A tryptophan sits in a loop of our target, a nuclear transport factor 2 family protein from Bacteroidales, offering a broad ring for other side chains to lie against. The binder is a nanobody, numbered sequentially along its chain rather than by an antibody scheme. Nothing here is measured: every structure and every effect on binding is a model's prediction.

Target sequence: MAADYPDKLIIEEVAQSDSAFGLYYLSQEDKRIMMNAMRQVSDTIMKRTHNMERFDPRDNEVMSLIDWQMRMNAEWRSALFSNIPKADFSGWKLHITYRGVTHQGQPFHALRWYFLDKEGWTVIKTMEQPLP

Starting nanobody: QVQLQESGGGLVQAGGSLRLSCAASAANFDFYIMGWYRQAPGKERAAAAAALSGGTTFAADSVKGRFTISRDNAKNTVYLQMNSLKPEDTAVYYCAARDLFRFDERYWGQGTQVTVSS

The two are predicted to dock like this:
Amino acid sequence: MAADYPDKLIIEEVAQSDSAFGLYYLSQEDKRIMMNAMRQVSDTIMKRTHNMERFDPRDNEVMSLIDWQMRMNAEWRSALFSNIPKADFSGWKLHITYRGVTHQGQPFHALRWYFLDKEGWTVIKTMEQPLP
Amino acid sequence: QVQLQESGGGLVQAGGSLRLSCAASAANFDFYIMGWYRQAPGKERAAAAAALSGGTTFAADSVKGRFTISRDNAKNTVYLQMNSLKPEDTAVYYCAARDLFRFDERYWGQGTQVTVSS
């Protein structure tokens, strides 16, 4: 499970920010970024498990990716697959990719989204997506 | 750990301009949101402008069109260009930095006084 303040943090990329129009409105580019990360994780899970034919519940890396992907899907599937209408300008969003280590010592790779207020100062929400 | 040093404040007549500078001591300056706050006498400290780590900038409605923030990541410096100054812009201006991962508190400079006379 990714943490808000991981140990041994290595930030890889900071993407340029964009306008936000309600918390769950996603532009086509937002959807592309989120879906690409989800596809990479799904591909990794399928490779590691031979299309789920060699499932090992003791494989903590795979189990963590599956659990994380399911939680991300549960929160965001409507935004990704439905036409949530564009609301009024609510602030700003940006995303970064980074690597870290859980307090149990397990390495992870993640895409983190920040949703900021209209002045760009207060973080209203963060969301973590796994990366392989 | 970030240390911030403002400069460029002073006394200016209404309609005039000033440029504030803020030098930052930060290893990963690119990963900070940099901003300018101001505190007028008897008022709470309020946001004036921000420069996000990705290069996008914002200004508060009260100063939009008049104040422009910019940043030079090679010099670890952020600037606030203040044009068409009004007496209500009189305040202590503070440089601020926020790490994208450690947002418990912002790092602050000591402030620089801007006084706009009528």

That tryptophan is the target's W121. The starting nanobody, which the model cannot place with confidence, is our first lead. Each mutant is built on the current lead and compared with it.

## Mutant 1: G35→L

The binder's G35, in CDR1, has no reliable contacts yet. What does a leucine do here?

Result: Predicted binding is weaker, and the lead stands. The pose stays uncertain, so contacts cannot tell us why.

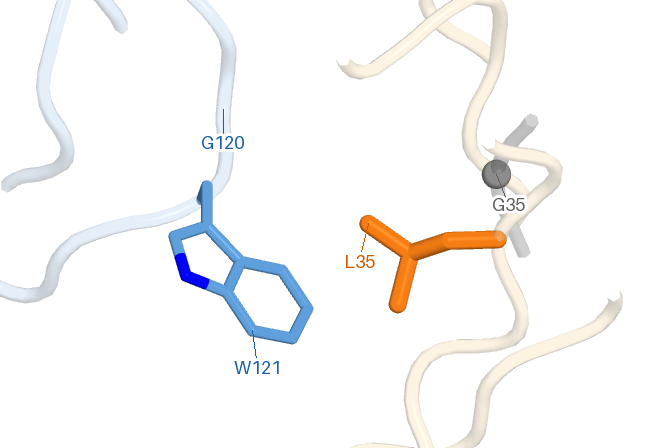
G35→L with target G120 and W121, showing the old side chain in gray, the new one in orange and target residues in blue. Throughout, dashed lines are the polar contacts of just the one model drawn; the text goes by what most predictions agree on, which may be fewer bonds.

## Mutant 2: L52→N

The binder's L52, in CDR2, also has no known partner. How does polar asparagine compare?

Result: The change weakens predicted binding and is dropped. Again, no pose is trustworthy enough to explain it.

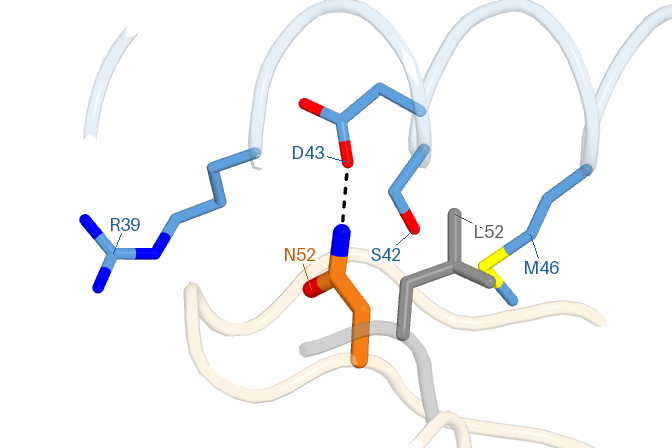
L52→N with target R39, S42, D43 and M46, the old binder overlaid on the new pose.

## Mutant 3: R98→M

The binder's R98, in CDR3, is charged and has no dependable contacts. What happens with methionine?

Result: Predicted binding is stronger, and this becomes the current lead. The nanobody now has a credible pose, with M98 against the target's W121 and V123. A flexible, uncharged side chain probably suits that greasy patch better than arginine does.

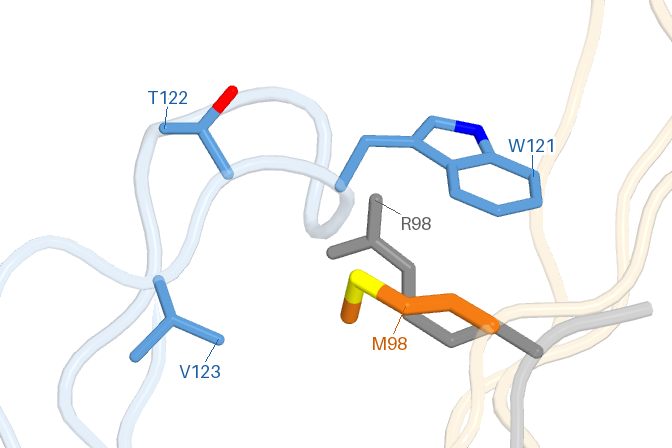
R98→M with target W121, T122 and V123.

## Mutant 4: S53→A and A96→T

The binder's S53, in CDR2, grazes the target's V14 and A15, while its A96, in CDR3, rests on W121. What if one loses a hydroxyl and the other gains a branch?

Result: Together they strengthen predicted binding, and both are carried forward. A53 grazes only the target's A15, and T96 stays on W121. Hydrogen bonds disappear from binder T56 to target S17 and from binder R106 to the W121 backbone. The contacts do not explain the gain, and neither change can claim it alone.

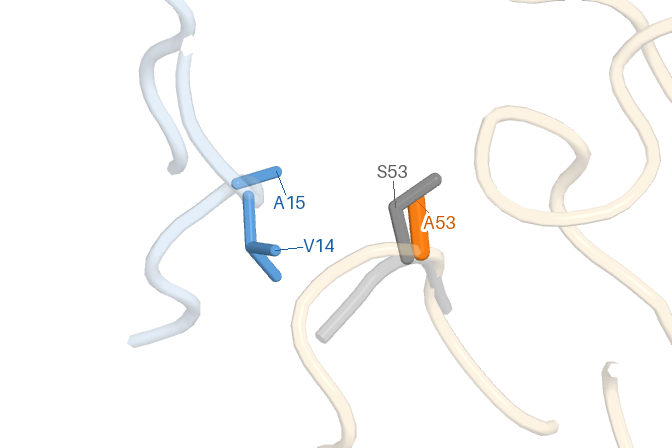
S53→A with target V14 and A15.

## Mutant 5: T56→F

The binder's T56, in CDR2, lies against the target's S17 and W92. How does an aromatic ring fare?

Result: The model predicts weaker binding, so T56 stays. F56 keeps the target's W92 but leaves S17, and the binder's L52 comes off W92. The ring may crowd its neighbor, and it has no hydroxyl to offer the serine.

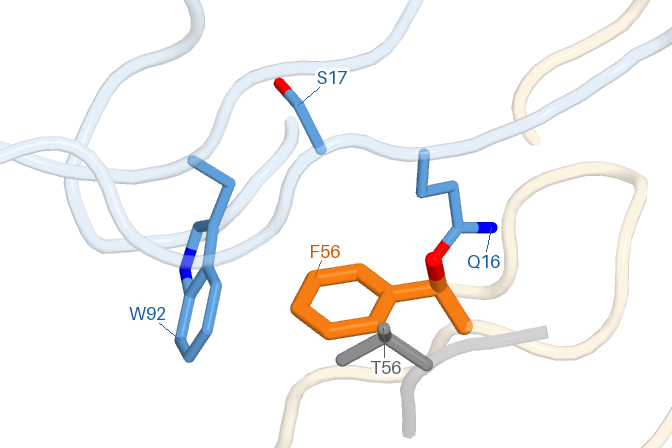
T56→F with target Q16, S17 and W92.

## Mutant 6: G54→Y

The binder's G54, in CDR2, brushes the target's A15, Q16 and S17. What comes of putting tyrosine there?

Result: Predicted binding is weaker, and glycine remains. Y54 reaches the target's V14, but over in CDR3, binder F103 loses target Y114. The added bulk may shift the whole nanobody.

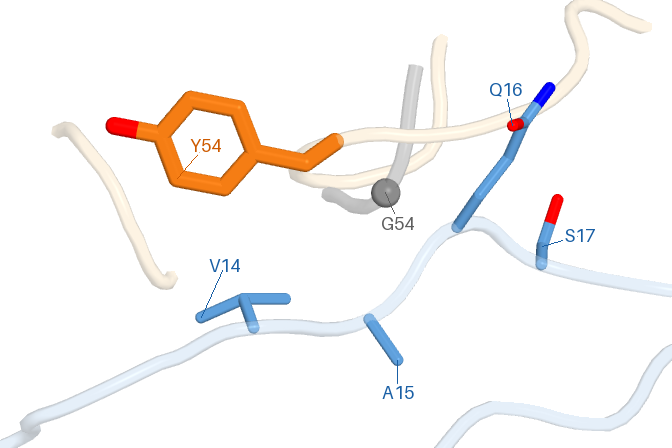
G54→Y with target V14, A15, Q16 and S17.

## Mutant 7: F31→V

The binder's F31, in CDR1, sits on the target's I11. What does the smaller valine do?

Result: Predicted binding is much stronger, making this the current lead. V31 touches both I11 and I96 of the target, and the binder's N28 joins it on I11. In CDR2, the backbones of G54 and T56 gain hydrogen bonds to target S17. The ring may have been propping the surfaces apart, whereas valine lets them close while staying hydrophobic.

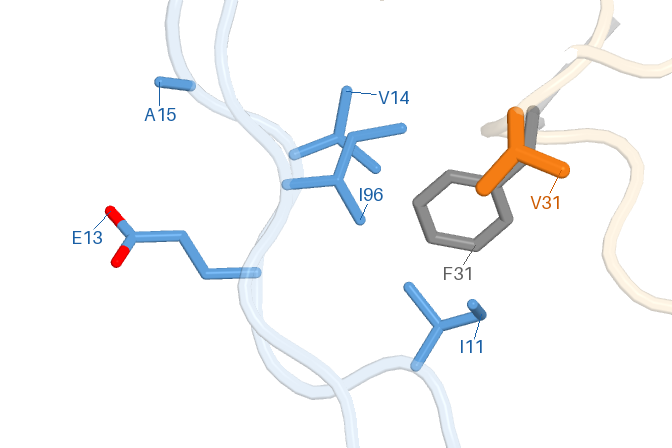
F31→V with target I11, E13, V14, A15 and I96.

## Mutant 8: T96→D and R102→Y

In CDR3, the binder's T96 rests on the target's W121 and its R102 on Y5. How do aspartate and tyrosine compare?

Result: The pair makes predicted binding much weaker and is discarded. D96 still meets W121, but Y102 only skims the target's Y5, which binder F101 also loses. A negative charge against tryptophan could be costly, as could the looser hold on Y5; this mutant cannot separate them.

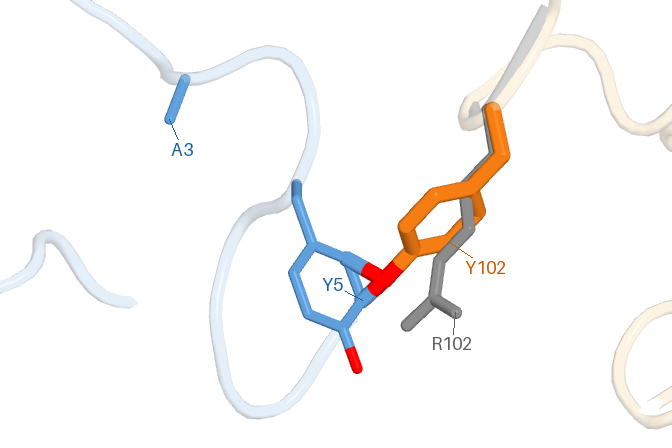
R102→Y with target A3 and Y5.

## Mutant 9: F58→S

The binder's F58, at the end of CDR2, contacts the target's W92 and E119. What happens with a small serine?

Result: Predicted binding is about the same, and the lead is unchanged. S58 only grazes the target's E119, while binder A50 gains contact with W121. Either the ring contributes little or that new contact compensates.

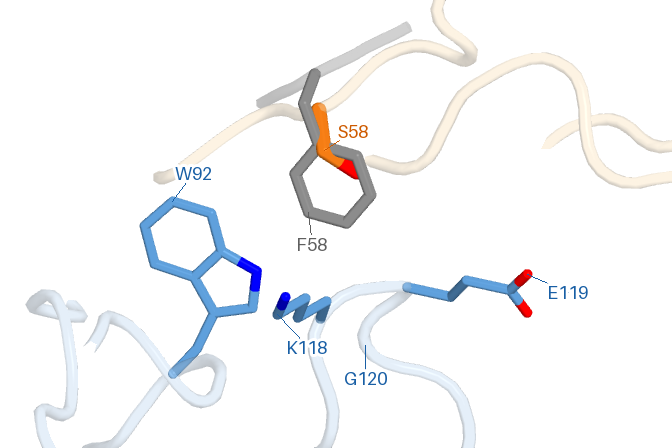
F58→S with target W92, K118, E119 and G120.

## Mutant 10: A97→I

The binder's A97, in CDR3, is at the fringe of the target's W121. What does isoleucine do here?

Result: Weaker binding is predicted, so alanine stays. I97 makes the same glancing contact, which leaves the loss unexplained. Perhaps the bulk disturbs the nanobody's own packing.

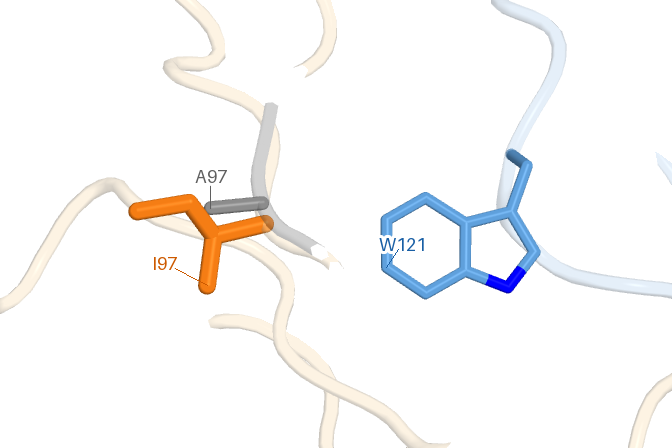
A97→I with target W121.

## Mutant 11: F58→H

The binder's F58 lies against the target's W92 and E119. How does histidine's polar ring compare?

Result: Predicted binding hardly moves, and F58 is kept. H58 retains both partners and hydrogen-bonds to the target's E119 backbone, and binder A50 again meets W121. The new bond may merely replace one made with water.

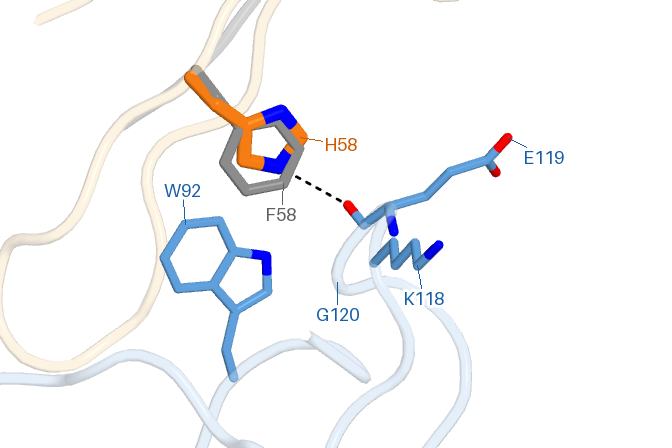
F58→H with target W92, K118, E119 and G120.

## Mutant 12: L52→P and F101→M

The binder's L52 touches the target's W92 and L116. Its F101, in CDR3, nestles among the target's Y5, L9, I11, I96, Y98 and R112. What do proline and methionine make of these spots?

Result: Predicted binding is far weaker, and neither change is kept. P52 trades the target's W92 for G120, and M101 loses Y5 and R112. Binder A50 gains W121, but M98 leaves it, F58 leaves W92, and the T56 backbone lets go of S17. Proline may distort CDR2, methionine may underfill the ring's pocket, or both.

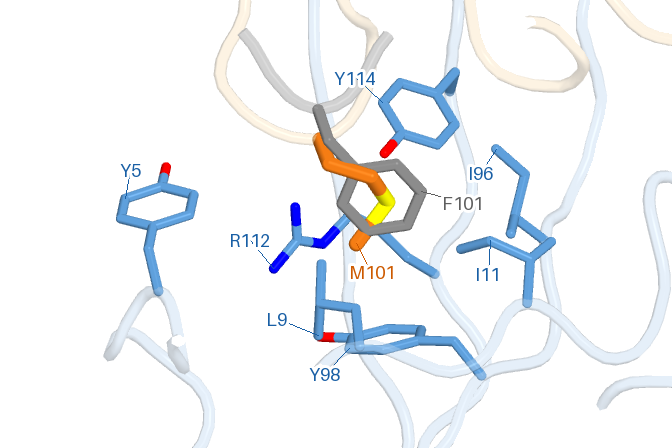
F101→M with target Y5, L9, I11, I96, Y98, R112 and Y114.

## Mutant 13: V31→G and R102→W

The binder's V31 sits on the target's I11 and I96, and its R102 on Y5. What if the first shrinks to glycine and the second becomes tryptophan?

Result: The model predicts much weaker binding and can no longer place the nanobody reliably, so the lead holds. Glycine presumably gives up valine's packing, and tryptophan may fit poorly by the target's Y5, but the blame cannot be divided.

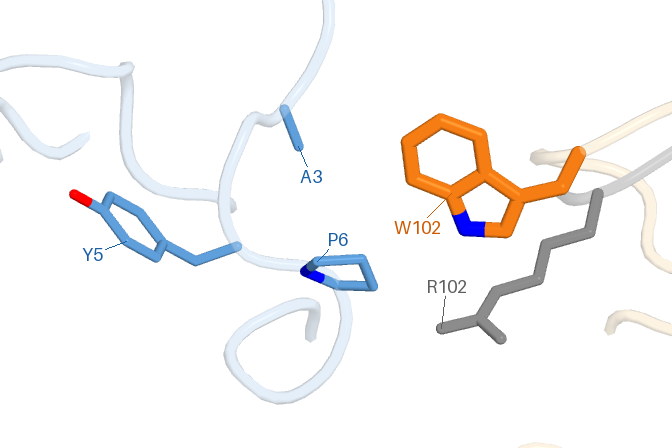
R102→W with target A3, Y5 and P6.

## Mutant 14: D30→S and A53→E

The binder's D30, in CDR1, contacts the target's V14, and its A53 backbone hydrogen-bonds to S17. What follows from removing one acid and adding another?

Result: Predicted binding is much weaker, and both changes are dropped. S30 only brushes the target's I11 and V14, while E53 lies on V14. The backbones of binder residues 53, 54 and 56 lose their bonds to S17, and L52 leaves W92. Binder A50 and R106 gain a contact and a hydrogen bond, respectively, at W121. Glutamate may pry CDR2 away, though serine could contribute too.

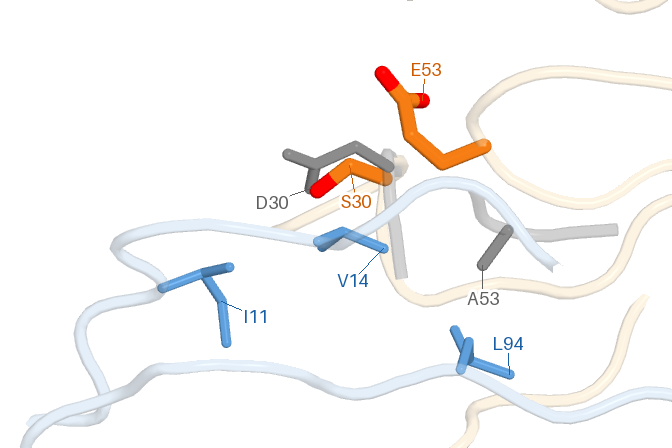
A53→E and D30→S with target I11, V14 and L94.

## Mutant 15: F58→L

The binder's F58 touches the target's W92 and E119. How does nonaromatic leucine compare?

Result: Predicted binding is essentially level, and the lead stays. L58 keeps both partners. Binder A50 gains the target's W121 and L52 gains G120, while T56 loses a hydrogen bond to the S17 backbone. With serine and histidine also neutral, this position seems tolerant.

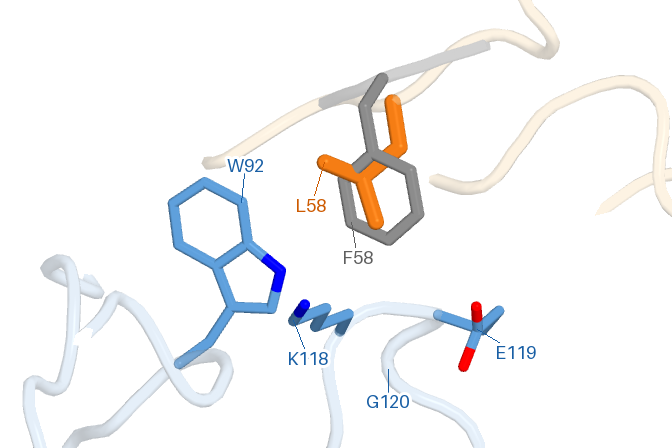
F58→L with target W92, K118, E119 and G120.

## What this target wants

The best design overall is mutant 7, carrying F31→V, S53→A, A96→T and R98→M. It has a confidently modelled interface and much stronger predicted binding than the start.

Final nanobody: QVQLQESGGGLVQAGGSLRLSCAASAANFDVYIMGWYRQAPGKERAAAAAALAGGTTFAADSVKGRFTISRDNAKNTVYLQMNSLKPEDTAVYYCTAMDLFRFDERYWGQGTQVTVSS

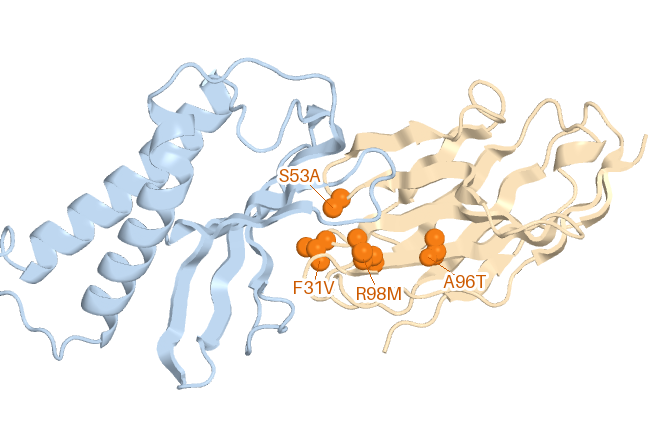
The final complex, with the target in pale blue, the binder in pale orange and side chains that differ from the start as orange spheres.

The predictions favor covering the target's W121 with mostly uncharged side chains. The binder's I33, Y37, T96 and M98 surround it, along with R106, and methionine is preferred to arginine at 98.

They also favor a compact hydrophobic residue at binder position 31, against the target's I11 and I96. Nearby, binder F101 fills the pocket around the target's Y5, L9 and Y98, while L100 and F103 lie on Y114. These CDR3 residues look worth keeping, though none was changed alone.

At the target's S17, the model prefers small CDR2 residues, with A53, G54 and T56 close enough for backbone hydrogen bonds and L52 against neighboring W92. Binder position 58 has room for variety.

The predictions argue against large rings at binder positions 31, 54 and 56, and against isoleucine at 97. Acids at 53 or 96, proline at 52 and aromatics at 102 are also suspect, but were only seen in paired changes.